# A nanobody against Deinococcus ribonuclease VapC

Target, VapC (possibly one domain of the protein): MIRLLLDTDTISLAVRGEGAVRRHLAATPLTELAVSSVTLMELEFGLSLKPARRAAVEAALSLWLPQVTVLDYGPQDALITAHIRVALRQQGQPTQPYDLLNAGMALARGLMLVTHNTREYERVDGLRLADWMGDTI

Starting nanobody: QVQLVESGGGLVQAGGSLRLSCAASGSTFSDLFIGWYRQAPGKQRDFLAVIFTDGFTLYADSVKGRFTISRDNAKNTAYLQMNSLKVEDTAVYYCAAQPTSEPNRYYWGQGTQVTVSS

Backbone model:
């Protein structure tokens, strides 16, 4: 069913048509895709900071993004996120806390996190990653 | 103000094909994102396909490989080519438009009936 969690940067790259992101999006069943409520918050935050871009970005998303499942960030996601934060801090490699919310959800739910920021996440044990900017799976 | 008129619906036997048209007026067509949706009686309206202003397309899983969305900006028209039709494809088919210049402004056509007989 749901297999992939898309982060905010991946959505933004799809809107702009960057790299191979649109090819991967078109090749992936929409029923396998999810975004988190955290990603929705981040999208709205970015649009609120740059209201001149709102119409174009909403037009690029509005007809198809509602077909992608929205996952609510919940208690189990939060517990796993906290574990990730501790592990990274103990390795001396803290990551921006908001970036870890999607990592926690993906790990807690057994999803692959689709992100261009793979360096941020590669040290998270058990987290599966994909970067749609390249043609490689 | 964007006005959308669907055409090309009708009765077709299972396994057959139909091509739907969505003619647009009242705005610059090249600035429209165009989508196709359908609604069977008693069901919610289902997304089928979208075509971006630059030609990029996405499809619902249920129609991928069978349906093709396209656009002809010179004719101010979008199309939905439907192949390998099944009885469960029976519905009213709607086109929708979202202009790049108008946030939260969806425009809908009146719909065209497609009936697939076994």
């Amino acid at each position: 069913m749901i297999r992939l969690l898309l982060d905010t940067d991946t959505i933004s790259l799809a809107v702009r048509g960057e790299g191979a992101v649109r090819r991967h999006l078109a090749a992936t069943p929409l029923t396998e895709l999810a975004v988190s409520s955290v990603t929705l918050m981040e999208l709205e935050f970015g649009l609120s900071l740059k209201p001149a871009r709102r119409a174009a970005v909403e037009a690029a998303l509005s007809l198809w993004l509602p077909q992608v499942t929205v996952l609510d960030y919940g208690p189990q996601d939060a517990l796993i996120t906290a574990h990730i934060r501790v592990a990274l801090r103990q390795q001396g490699q803290p990551t921006q806390p908001y970036d870890l919310l999607n990592a926690g959800m993906a790990l807690a739910r057994g999803l692959m996190l689709v992100t261009h920021n793979t360096r941020e996440y590669e040290r998270v044990d058990g987290l599966r990653l994909a970067d749609w900017m390249g043609d490689t799976i | 103000q964007v006005q959308l008129v669907e055409s090309g619906g009708g009765l077709v036997q299972a396994g057959g094909s139909l091509r739907l048209s969505c003619a647009a007026s009242g705005s610059t067509f090249s600035d429209l994102f165009i989508g196709w949706y359908r609604q069977a009686p008693g069901k919610q309206r289902d997304f089928l396909a979208v075509i971006f202003t630059d030609g990029f397309t996405l499809y619902a899983d249920s129609v991928k490989g069978r349906f093709t969305i396209s656009r002809d900006n010179a004719k101010n028209t979008a199309y939905l080519q439907m192949n390998s039709l099944k009885v469960e494809d029976t519905a009213v088919y709607y086109c929708a438009a979202q202009p790049t210049s108008e946030p939260n402004r969806y425009y809908w056509g009146q719909g065209t009936q497609v009936t697939v007989s076994s």

The site was a largely helical surface formed by target residues 22–31 and 54–67. Hydrophobic Leu25, Leu30, Leu63 and Trp64 faced the nanobody's CDR2 and framework, with Arg22 at one edge. CDR3 lay along the stretch from Ala55 to Leu63.

All structures and changes in binding here were predicted, and none was measured. Numbering is sequential along each chain rather than by an antibody scheme. Mutations are always in the nanobody, and each variant was built on and compared with the baseline, the best design up to that point.

## The CDR2 aromatics

The first variant combined Phe56Glu in CDR2 with Asn104Lys and Tyr106His in CDR3. Phe56 had rested on target Arg22, Leu25 and Ala26, while Asn104 grazed target Glu58 and Tyr106 hydrogen-bonded to target Ser62 beside Leu63. Predicted affinity fell sharply, and no reliable pose emerged. Putting a carboxylate on a largely nonpolar patch may have been costly, though the mutations could not be separated.

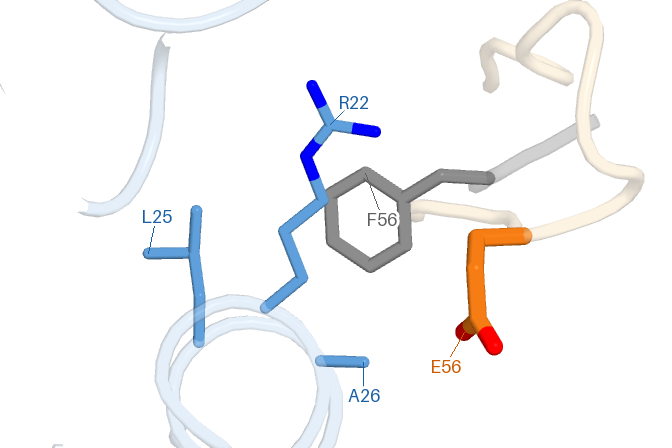
Phe56Glu beside target Arg22, Leu25 and Ala26, with the old side chain gray, the new one orange and target residues blue. Dashes in these pictures mark polar contacts in a single prediction; some don't hold up in repeat predictions, and the text doesn't count them.

Phe56Ala changed the same ring, together with Ile34Thr in CDR1 and Tyr59Phe in CDR2, where the old residues only brushed target Leu63 and Leu30, respectively. This ranked far worse, again without a dependable pose. Alanine would leave most of the ring's patch uncovered, which was one plausible cause.

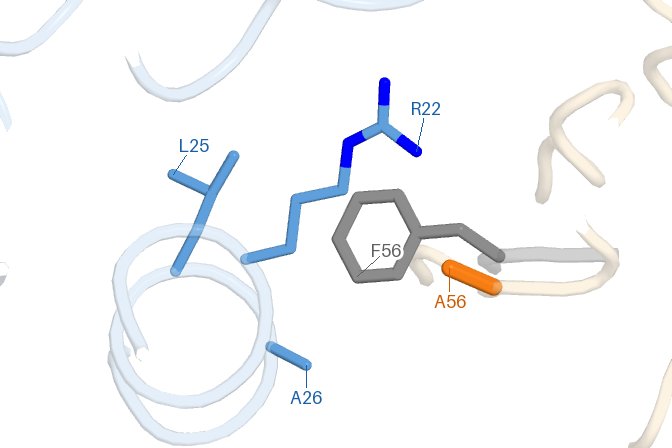
Phe56Ala with target Arg22, Leu25 and Ala26.

Phe52Met, alone, replaced a CDR2 ring lying against target Arg22 and Trp64. It was computed to be unfavorable. Methionine only skimmed target Arg22 and Ala60. Despite small gains elsewhere, framework Phe47 lost target Leu63 and Trp64, and Tyr37 lost its hydrogen bond to the Leu63 backbone. A rigid ring here probably helped seat the neighboring residues too.

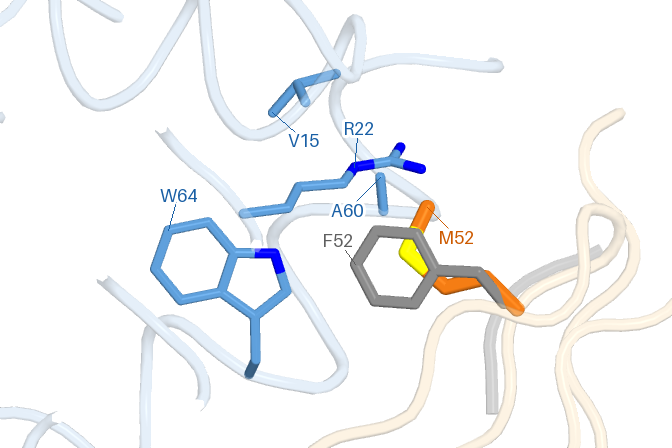
Phe52Met among target Val15, Arg22, Ala60 and Trp64.

## CDR3, CDR1 and the rim of the site

Pro103Lys altered a CDR3 residue that sat against target Ala55. Predicted affinity was essentially unchanged, and the proline stayed. The lysine reached target Arg54 and Glu58, so repulsion from the arginine may have canceled any benefit of the added contact.

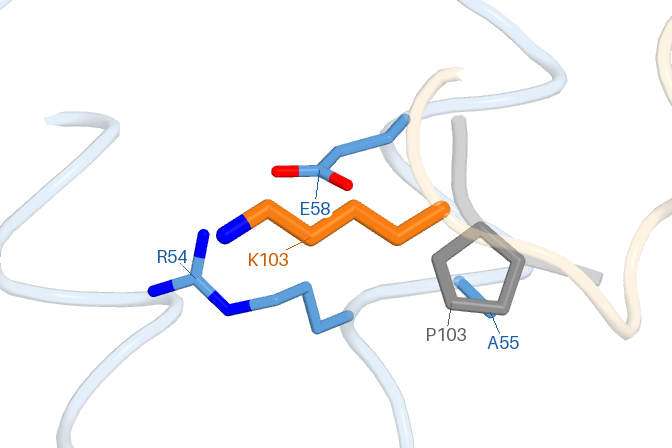
Pro103Lys near target Arg54, Ala55 and Glu58.

Next came Phe33Val, Glu102Asp and Asn104Ser. Phe33, in CDR1, had covered target Ala59 and Ala60, while the two CDR3 residues lightly touched target Ala55 and Glu58. The variant ranked far worse. Valine shifted to target Leu63, and neither shortened CDR3 residue held a steady contact. Thr100 and Pro103 picked up contacts, but Gln98 lost its packing with target Ala59 and Leu63, and Phe52 left target Arg22. A resettled CDR3 may have been responsible.

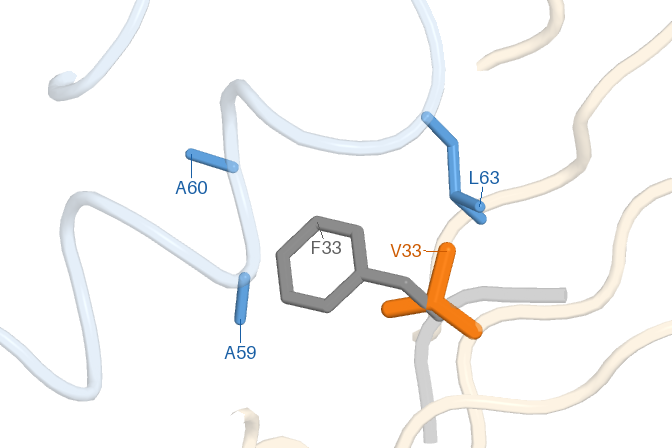
Phe33Val with target Ala59, Ala60 and Leu63.

Asp54Asn was tried with Tyr59Phe and Tyr106His. Asp54, in CDR2, had formed a salt bridge with target Arg22, Tyr59 had grazed target Leu30, and Tyr106 had hydrogen-bonded to target Ser62. The set was computed to be strongly unfavorable, and its placement was uncertain. Neutral asparagine cannot keep a salt bridge, although both other mutations had also appeared in variants that ranked far worse.

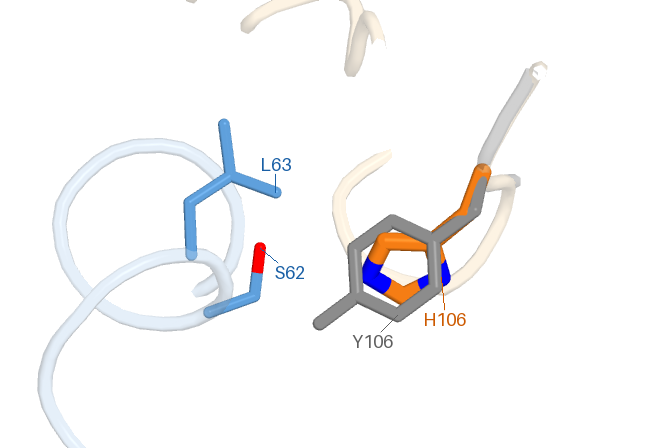
Tyr106His by target Ser62 and Leu63, overlaid on the baseline pose.

Tyr59Ser then tested that marginal contact with target Leu30 by itself. Predicted affinity fell. Serine made no lasting target contact, and Phe47 came away from target Leu63. The tyrosine may have braced the binding face, since its direct contact seemed too slight to explain the drop.

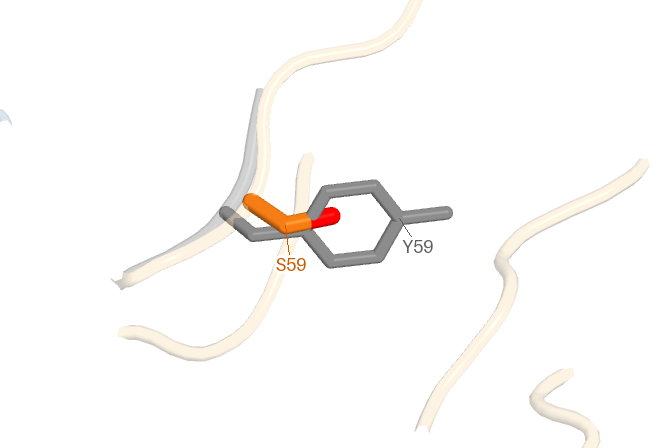
Tyr59Ser, with no target residue close enough to be drawn.

Phe33Val returned with Pro99Ser and Ser101Thr in CDR3. Phe33 had lain over target Ala59 and Ala60, and Pro99 and Ser101 had just reached target Ala59 and Ala55. This variant ranked better, and all three mutations entered the baseline.

Val33 met target Ala59 and Leu63, while Ser99 and Thr101 remained peripheral. Gln98 now lay against target Glu58, Thr100 against target Ala59, and the Asn104 backbone hydrogen-bonded to Glu58. In exchange, Phe52 lost target Arg22, Phe56 lost target Leu25, and framework Asp61 lost a hydrogen bond to the target Leu30 backbone. Removing the proline may have let CDR3 fit the helix more closely. No mutation could be credited alone, and Phe33Val had fared very differently with other partners.

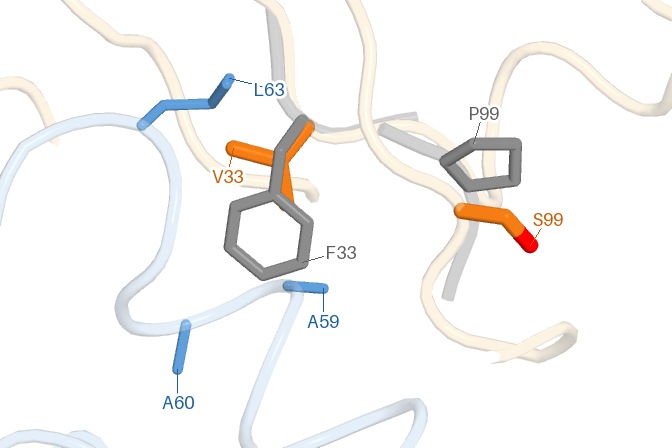
Phe33Val and Pro99Ser with target Ala59, Ala60 and Leu63.

## The patch from Arg22 to Trp64

Phe56Leu, Leu58Gly and Thr100Ile followed. Phe56 had contacted target Arg22 and Ala26, CDR2 Leu58 had spanned target Leu25, Ala26 and Trp64, and Thr100 had leaned on target Ala59. Predicted affinity dropped steeply, with no trustworthy pose. Glycine would probably leave a cavity in the hydrophobic patch, next to an already reduced position 56.

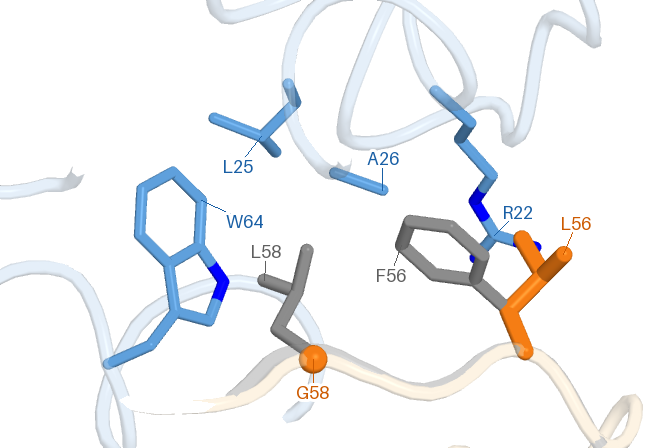
Leu58Gly and Phe56Leu near target Arg22, Leu25, Ala26 and Trp64, overlaid on the baseline pose.

Another variant joined Phe52Val to Thr101Ile and Glu102Phe. Phe52 now rested on target Ala60 and Trp64, and both CDR3 residues skimmed target Ala55. It ranked far worse. Val52 and Phe102 found no steady partner, and Ile101 stayed marginal. Some outer contacts were regained, but Phe56 lost target Ala26, and Phe47 again lost target Leu63 and Trp64. The echo of Phe52Met suggested that the missing ring contributed.

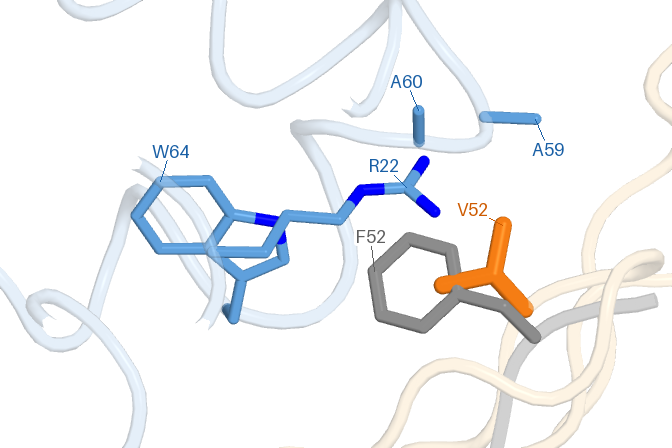
Phe52Val with target Arg22, Ala59, Ala60 and Trp64.

Ile34Phe, Asp54Ser and Thr100Ile changed residues that had, in turn, brushed target Leu63, paired with target Arg22 and touched target Ala59. The combination was computed to be highly unfavorable and could not be placed with confidence. Loss of the salt bridge was a candidate cause, as was crowding, since position 34 usually points into a nanobody's core.

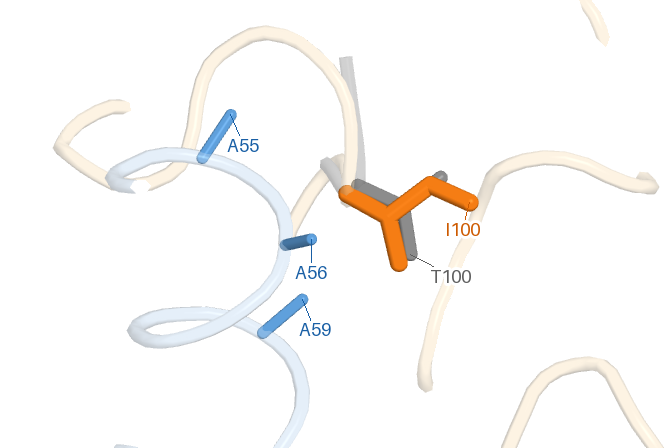
Thr100Ile near target Ala55, Ala56 and Ala59, overlaid on the baseline pose.

Ile34Val, Phe56Tyr and Leu58Val were chemically conservative mutations at the light contact with target Leu63 and on the patch of target Arg22, Leu25, Ala26 and Trp64. Predicted affinity fell a long way, and the pose was unresolved. Valine at 58 may have been too short to span the patch, but there were no dependable contacts to confirm this.

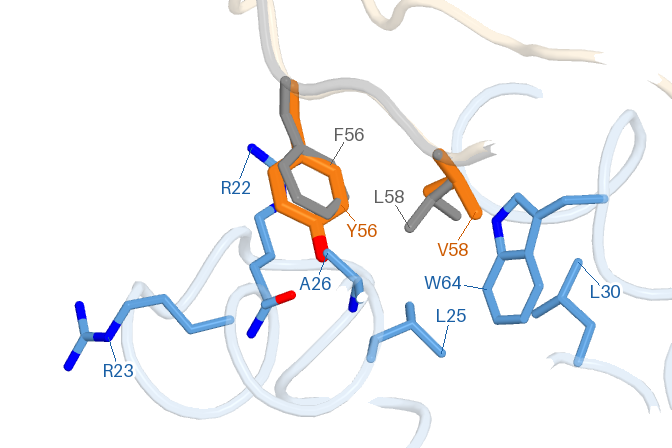
Leu58Val and Phe56Tyr near target Arg22, Leu25, Ala26 and Trp64, overlaid on the baseline pose.

## Around Glu58, Leu63 and the CDR2 face

Gln98Lys changed a CDR3 residue that lay against target Glu58 and Ala59 and hydrogen-bonded to target Ser62. Predicted affinity rose, and this became the baseline. Lysine gave up the Ser62 bond but formed a salt bridge with Glu58, while contacting Glu58, Ala59 and Leu63. Its hydrocarbon stem and charged tip apparently suited this mixed surface. Unlike lysine at 103, it showed no close approach to target Arg54.

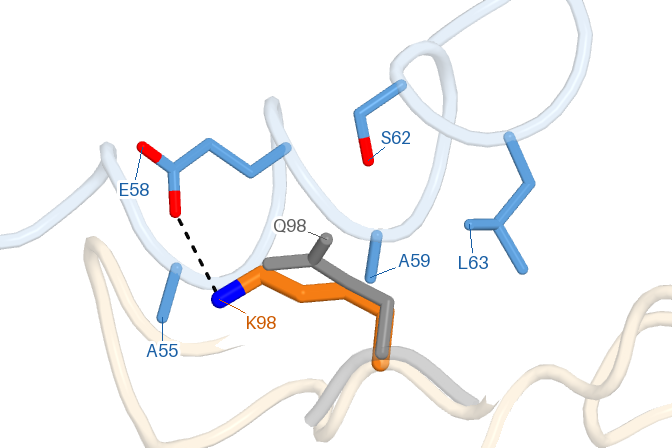
Gln98Lys with target Ala55, Glu58, Ala59, Ser62 and Leu63.

Ile34Tyr and Gly35Asp, at CDR1 positions just touching target Leu63, came with Thr101Ser, at the fringe of target Ala55. The variant ranked far worse and had no convincing pose. Added bulk and a charge beside the target leucine may have disrupted the fit or the nanobody's own packing.

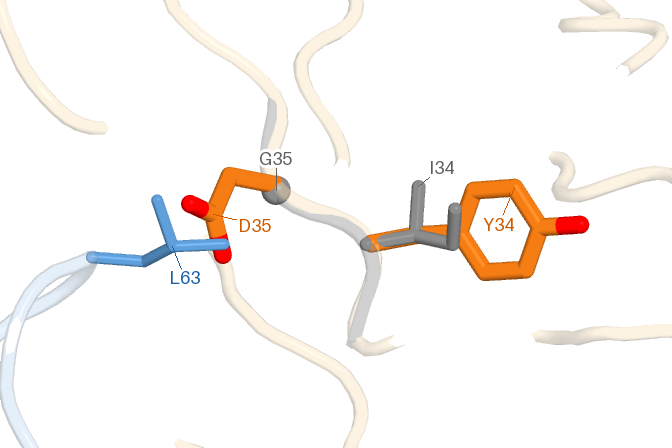
Gly35Asp and Ile34Tyr by target Leu63, overlaid on the baseline pose.

Leu58Phe enlarged the side chain facing target Leu25, Ala26 and Trp64. It was computed to be unfavorable. The ring kept those partners and added target Leu30, but Val50 and Phe52 both lost target Trp64, and Asp61 lost a hydrogen bond to target Thr31. The extra bulk probably displaced its neighbors.

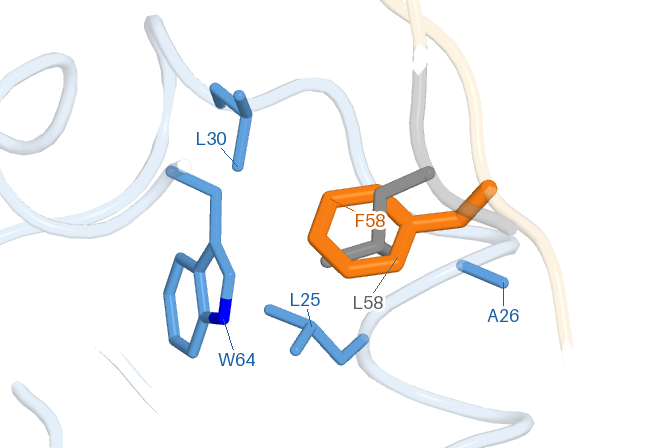
Leu58Phe among target Leu25, Ala26, Leu30 and Trp64.

Asp54Gly, Phe56Leu and Thr100Ser altered the salt bridge to target Arg22, the ring on target Arg22 and Ala26, and the contact with target Ala59. Predicted affinity fell heavily, leaving no credible pose. Changing both partners of Arg22 at once may have released that edge.

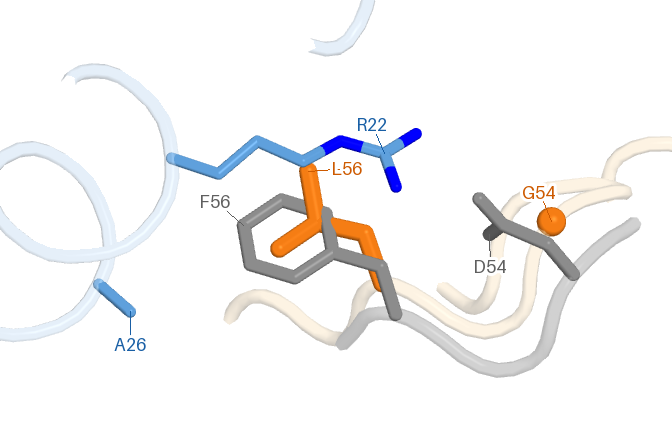
Phe56Leu and Asp54Gly near target Arg22 and Ala26, overlaid on the baseline pose.

## The whole interface

The best design carried Phe33Val, Gln98Lys, Pro99Ser and Ser101Thr. It ranked far better than the start, with a confidently predicted interface.

Final sequence: QVQLVESGGGLVQAGGSLRLSCAASGSTFSDLVIGWYRQAPGKQRDFLAVIFTDGFTLYADSVKGRFTISRDNAKNTAYLQMNSLKVEDTAVYYCAAKSTTEPNRYYWGQGTQVTVSS

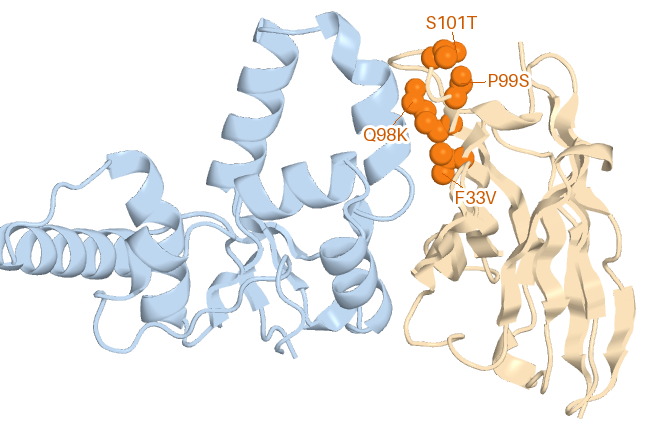
The final complex, with the target pale blue, the nanobody pale orange and side chains that differ from the start as orange spheres.

The predictions favored a closely fitted hydrophobic face around target Leu63 and Trp64, built from Phe47, Val50, aromatic Phe52 and medium-sized Leu58, with Tyr59 as likely support. Framework Tyr37, Asp61 and Lys64, never mutated, supplied hydrogen bonds to the target backbone. At target Arg22 they favored keeping acidic Asp54 and aromatic Phe56, although these were only ever changed in combination. Along the helix they favored lysine at 98 opposite target Glu58, and Val33, Ser99 and Thr101 as a set.

They argued against removing the ring at 52, enlarging Leu58 or shrinking Tyr59, and showed no gain from a positive charge near target Arg54. Less conclusively, they disfavored shrinking Leu58 or altering Ile34, Gly35, Thr100 or Tyr106.